User: The target is a DUF4174 domain-containing protein from Algoriphagus: MVVLSSNPSLSLEDFRWKNRLLVIFGEEAIDKNLLETQLDEIQERKLIIMRFQNEELVFSTDTLDINVESFLKLKSRNPRADWVLIGLDGGVKSSGKSRDLDLLKTFKRIDSMPMRQSEMRKDRENS
The starting nanobody is: EVQLVESGGGLVQPGGSLRLSCAASGFTFSNVFMSWVRQAPGKGLEWVATISAGSKNTDYVDSVKGRFTISRDNAKKSLYLQMNSLRAEDTAVYYCAKGSIPSSPSEYRGQGTLVTVSS

A model of the two together, with the target as the first chain:
Amino acid sequence: MVVLSSNPSLSLEDFRWKNRLLVIFGEEAIDKNLLETQLDEIQERKLIIMRFQNEELVFSTDTLDINVESFLKLKSRNPRADWVLIGLDGGVKSSGKSRDLDLLKTFKRIDSMPMRQSEMRKDRENS
Amino acid sequence: EVQLVESGGGLVQPGGSLRLSCAASGFTFSNVFMSWVRQAPGKGLEWVATISAGSKNTDYVDSVKGRFTISRDNAKKSLYLQMNSLRAEDTAVYYCAKGSIPSSPSEYRGQGTLVTVSS
């Protein structure tokens, strides 16, 4: 049965086993010009970067229809963090303050994850 | 399919005003943030402004703060940019955008509307 395309928005759980998420709650965000130059690196790591402010999505590197409720719950579970990094399994892998947020450090953290290392090994074997 | 149609561009003298409009279809407009981006002659795309789905949050590039106002009407599926105190350097093609990273394959822009600020 085909469902009509006026579908509900995506919640945090919908990204499990599909994408890693960098979810930003603080005032500072990563420079958009830097993100523009790093799109291939972001996509290679299956990363989506999102920023929320005043209970609304205000920025994302992917144009998705987001249901904010689950992300507000994530914020409430991490009240001292200005950002959280979520792995493919949906778990919070790191978090910090806006002044510590750095895209290249984020890539290094992702590259240290076992599932990321497995991805890179498989890509070499299949190439 | 996502469709975005800009209008309201034209020729205007420095210090003048224009109001750009964008008609949106093919997605749930009221659920997503929207942006204006522009491309000056011979230059790359520049993000100009963003407005959140509920209009609680707006942000602007520094060069237009205090002069431009982004707004939306979710019932009409329309995005607007009020441009006041226009300067020659505001001359550009202005695009309505679903997204905020112009080179991303998931970004959608309309055909654009030309704004020329000249004596």
Where do they meet?

Advisor: The binder sits against target strand residues E56 to S60, neighbouring loops, and a helical face bearing K32, L35, E36 and L39. All binding outcomes here are computed from predicted structures, and nothing is measured. Numbering is sequential along each chain, with no antibody scheme.

User: Binder N57, in CDR2, hydrogen-bonds to target Q53, N54 and E56 and rests against V58. Does N to S at position 57 favour binding or disfavour it?

Advisor: It strongly disfavours predicted binding, and no reliable pose emerges. Serine is probably too short to span the amide's partners.

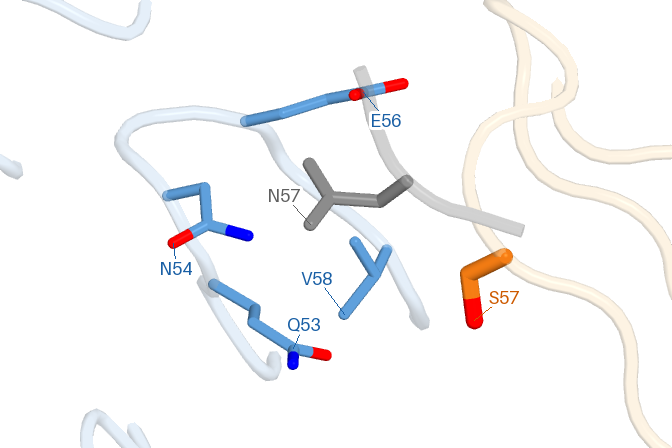
N to S at position 57, old side chain gray and new orange, with target Q53, N54, E56 and V58 in blue. Each close-up shows one of several predicted models, with close polar atoms joined by dashes; the text goes by what most predictions agree on, which may be fewer bonds.

User: Binder G54 hydrogen-bonds through its backbone to target E56, while P102 and E107 graze target E36 and T63. Do G to N at position 54, P to H at position 102 and E to R at position 107 together reduce affinity?

Advisor: Yes, predicted affinity falls sharply. There is no dependable pose to inspect, and no single substitution can be blamed.

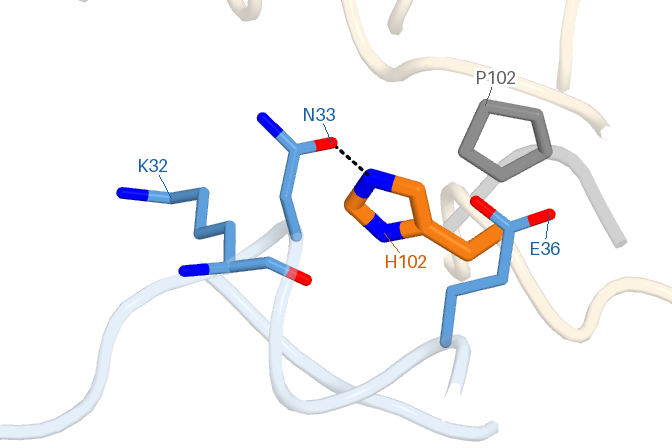
P to H at position 102, with target K32, N33 and E36.

User: Binder T28, in CDR1, brushes target D65. True or false: T to Y at position 28, with G to N at position 54 and N to H at position 57, both beside target E56, would outperform the start.

Advisor: False, it is predicted to do far worse, with no convincing placement. Disruption of CDR2's hydrogen bonds is a plausible but unisolated cause.

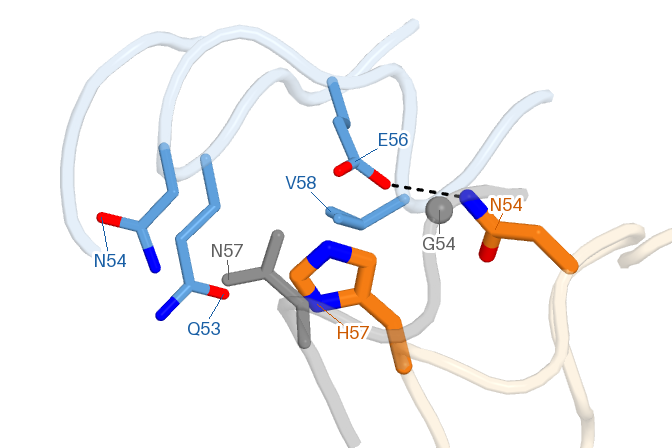
N to H at position 57 and G to N at position 54, with target Q53, N54, E56 and V58.

User: Binder F33 covers target L57 to S60, I101 touches the helical face, F59 and T61, and S103 hydrogen-bonds to target E36. Do F to L at position 33, I to L at position 101 and S to G at position 103 improve binding, or are they a liability?

Advisor: They improve predicted binding, making this design the current lead. L33 keeps target L57 to F59, L101 meets target E36, F59 and T61, and G103 only skims E36. Binder S100 gains a hydrogen bond to the target's S60 backbone, but two to T63 disappear, so the contacts do not clearly explain the gain.

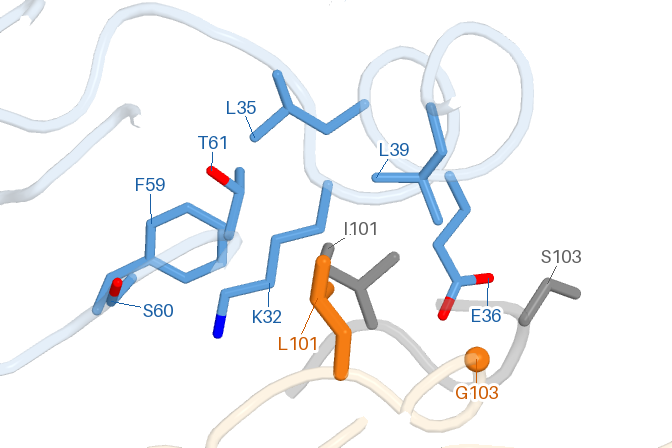
I to L at position 101 and S to G at position 103, with target E36, L39, F59 and T61.

User: Here T28 lightly touches target S5 to N7. With T to N at position 28, plus L to P at position 101 and G to A at position 103 near target E36, should the binder keep, gain or lose binding?

Advisor: It is expected to keep it, so the current lead stays. P101 hardly reaches target F59, but P102 settles against target L39 and F59, and A103 against T61 and D62, perhaps compensating.

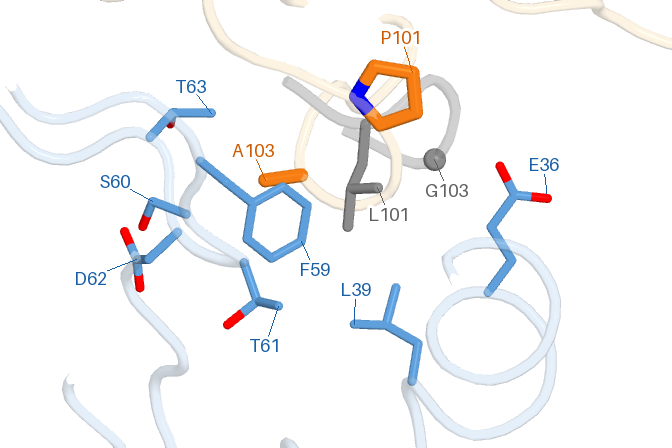
L to P at position 101 and G to A at position 103, with target E36, L39 and F59 to T63.

User: Binder V32, in CDR1, lies against target D65. Is V to R at position 32 likely to hurt?

Advisor: No, the modelled interaction stays about the same, and valine is kept. Arginine hydrogen-bonds to the target's T63 backbone and contacts L64 and D65, but packing lost at binder P102 and Y108 may offset that.

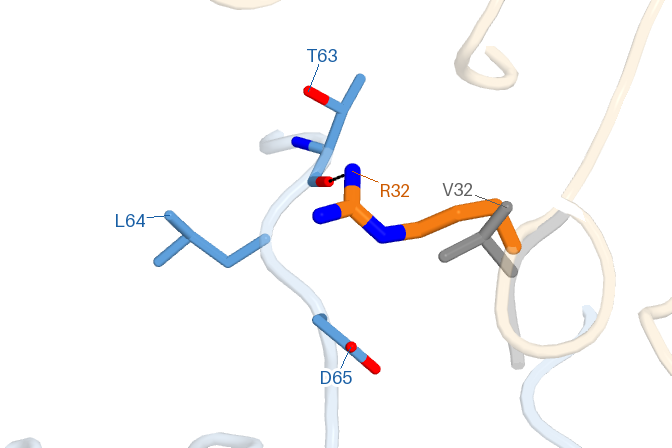
V to R at position 32, with target T63, L64 and D65.

User: Binder S104, in CDR3, just reaches target T63. Does S to L at position 104 favour binding or disfavour it?

Advisor: The prediction favours it, and it joins the current lead. Leucine lies against target T61 and D62, and binder K98 regains its hydrogen bond to the T63 backbone. The larger side chain probably covers loop surface that serine leaves open.

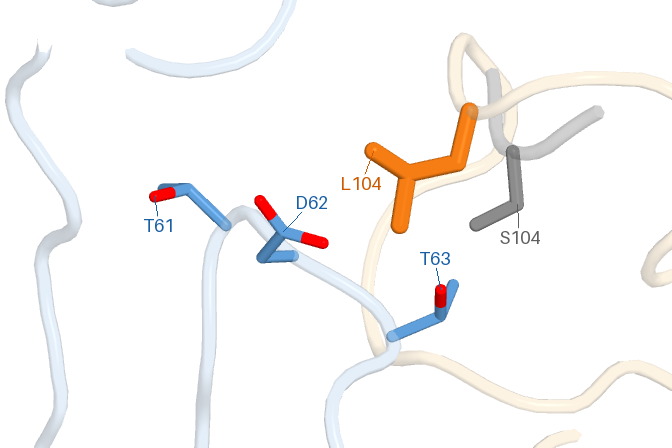
S to L at position 104, with target T61, D62 and T63.

User: V32 still rests on target D65. Does V to S at position 32 reduce affinity?

Advisor: No, it raises predicted affinity and is carried forward. Serine hydrogen-bonds to D65, and a small hydroxyl likely suits that carboxylate better than valine's methyl groups do.

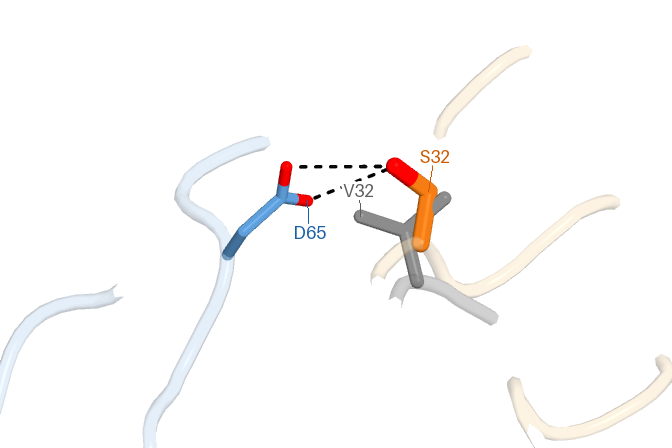
V to S at position 32, with target D65.

User: Binder N31 now contacts target S9 and D65, L101 touches target K32, L39, F59 and T61, and G103's backbone hydrogen-bonds to target E36. True or false: N to R at position 31, L to S at position 101 and G to L at position 103 would beat the current lead.

Advisor: False, computed binding is far weaker, and the pose shifts. R31 loses the hydrogen bond to S9, S101 has no stable contact, and L103 merely leans on E36. Losing leucine from the hydrophobic patch plausibly contributes.

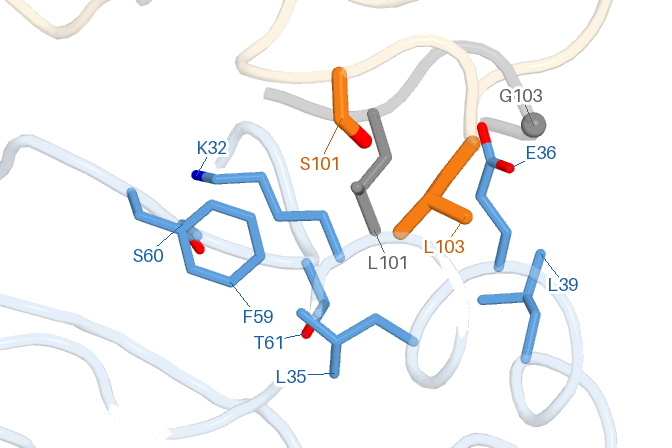
L to S at position 101 and G to L at position 103, with target K32, E36, L39, F59 and T61.

User: Binder S55, in CDR2, scarcely contacts target E56. Is S to G at position 55 an improvement or a liability?

Advisor: Neither, it is predicted to be neutral and is not kept. Glycine is equally peripheral, suggesting that this hydroxyl adds little.

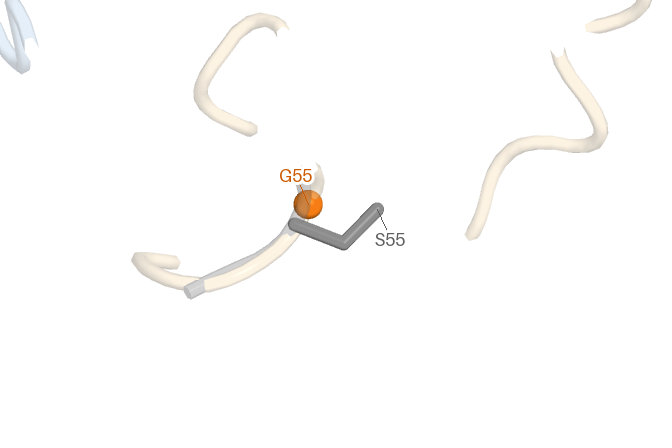
S to G at position 55, with no target residue near enough to draw.

User: Binder L33 covers target L57 to F59, K98 bonds to the T63 backbone and salt-bridges target D65, and Y108 rests on T63. Do L to W at position 33, K to D at position 98 and Y to F at position 108 keep, gain or lose binding?

Advisor: A large loss is expected, with no trustworthy pose. Tryptophan may crowd the strand and aspartate may repel D65, but their effects cannot be separated.

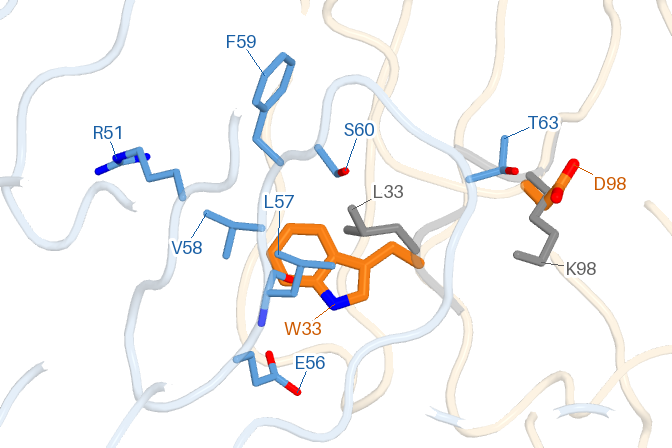
L to W at position 33 and K to D at position 98, laid onto the current lead's pose, with target E56 to S60 and T63.

User: Given G103's backbone bond to target E36, is G to L at position 103 alone likely to hurt?

Advisor: Yes, predicted binding weakens. Leucine reaches target L39, but the E36 bond goes, and binder L101 loses target K32 and L39. Bulk here seems to unseat the neighbouring residue.

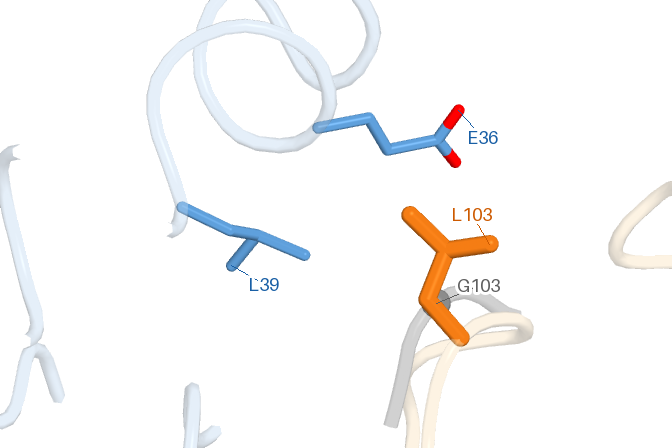
G to L at position 103, with target E36 and L39.

User: Binder D59, in CDR2, forms a salt bridge with target K32. Does D to I at position 59 favour binding or disfavour it?

Advisor: It heavily disfavours modelled binding, leaving the placement uncertain. Isoleucine cannot pair with lysine's charge, which probably explains the loss.

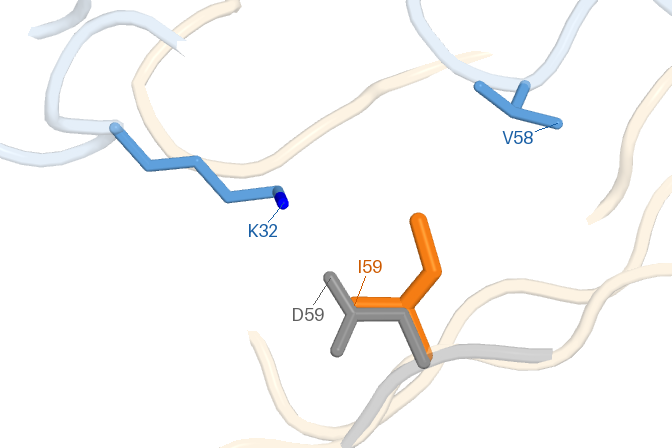
D to I at position 59, laid onto the current lead's pose, with target K32 and V58.

User: Binder T28 now hydrogen-bonds to target N7. Does T to Q at position 28 reduce affinity?

Advisor: No, predicted affinity is about unchanged, and threonine stays. Glutamine gives up N7 and only grazes target D65, so that bond appears dispensable.

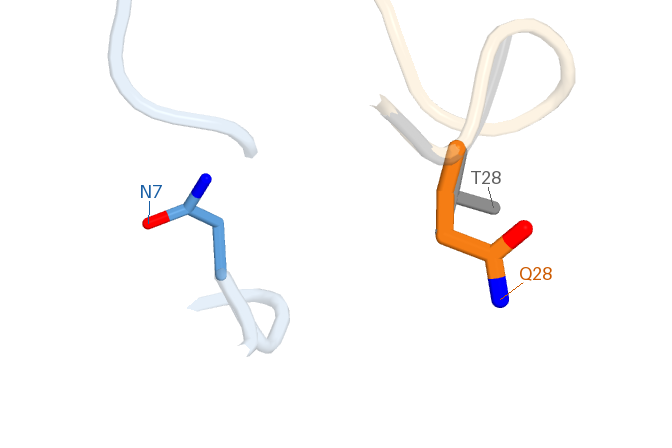
T to Q at position 28, with target N7.

User: L33 spans target L57, V58 and F59. True or false: L to V at position 33 would outperform the current lead.

Advisor: False, it is predicted to underperform. Valine touches only L57 and is probably too short to cover the strand.

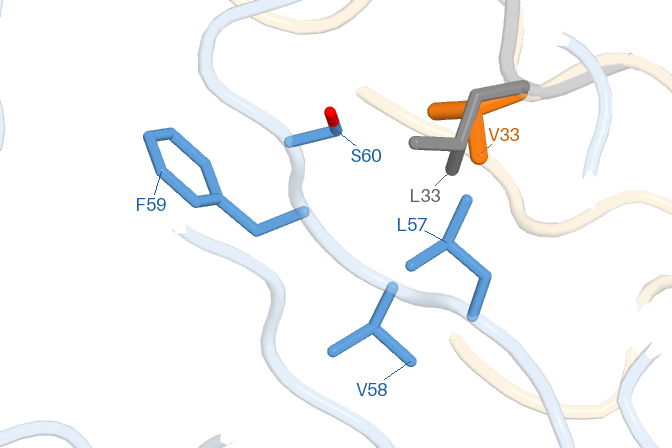
L to V at position 33, with target L57 to S60.

User: Which design ranks best overall?

Advisor: The current lead, with S32, L33, L101, G103 and L104, is predicted to bind far better than the start, through a confidently modelled interface: EVQLVESGGGLVQPGGSLRLSCAASGFTFSNSLMSWVRQAPGKGLEWVATISAGSKNTDYVDSVKGRFTISRDNAKKSLYLQMNSLRAEDTAVYYCAKGSLPGLPSEYRGQGTLVTVSS

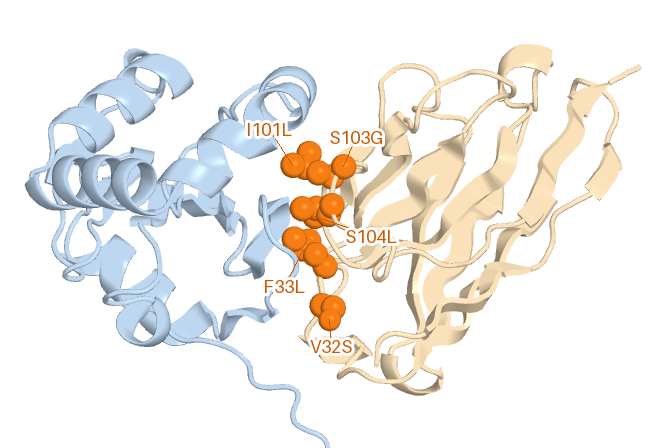
The final complex, target pale blue and binder pale orange, with side chains that differ from the start as orange spheres.

User: What does this target want from a binder?

Advisor: The predictions favour hydrophobic cover with polar partners around it. Leucine suits binder position 33 on the strand, 101 between target L39 and F59, and 104 on the loop around D62, although the leucines at 33 and 101 arrive only in a combined design. On the polar side, they favour binder N57's amide within CDR2's network around target E56, an acid at 59 facing target K32, and S32 and probably K98 facing target D65. Position 103 is best kept small, while 28 and 55 allow some change. They disfavour shortening N57 or L33, making D59 hydrophobic, and adding bulk at 103.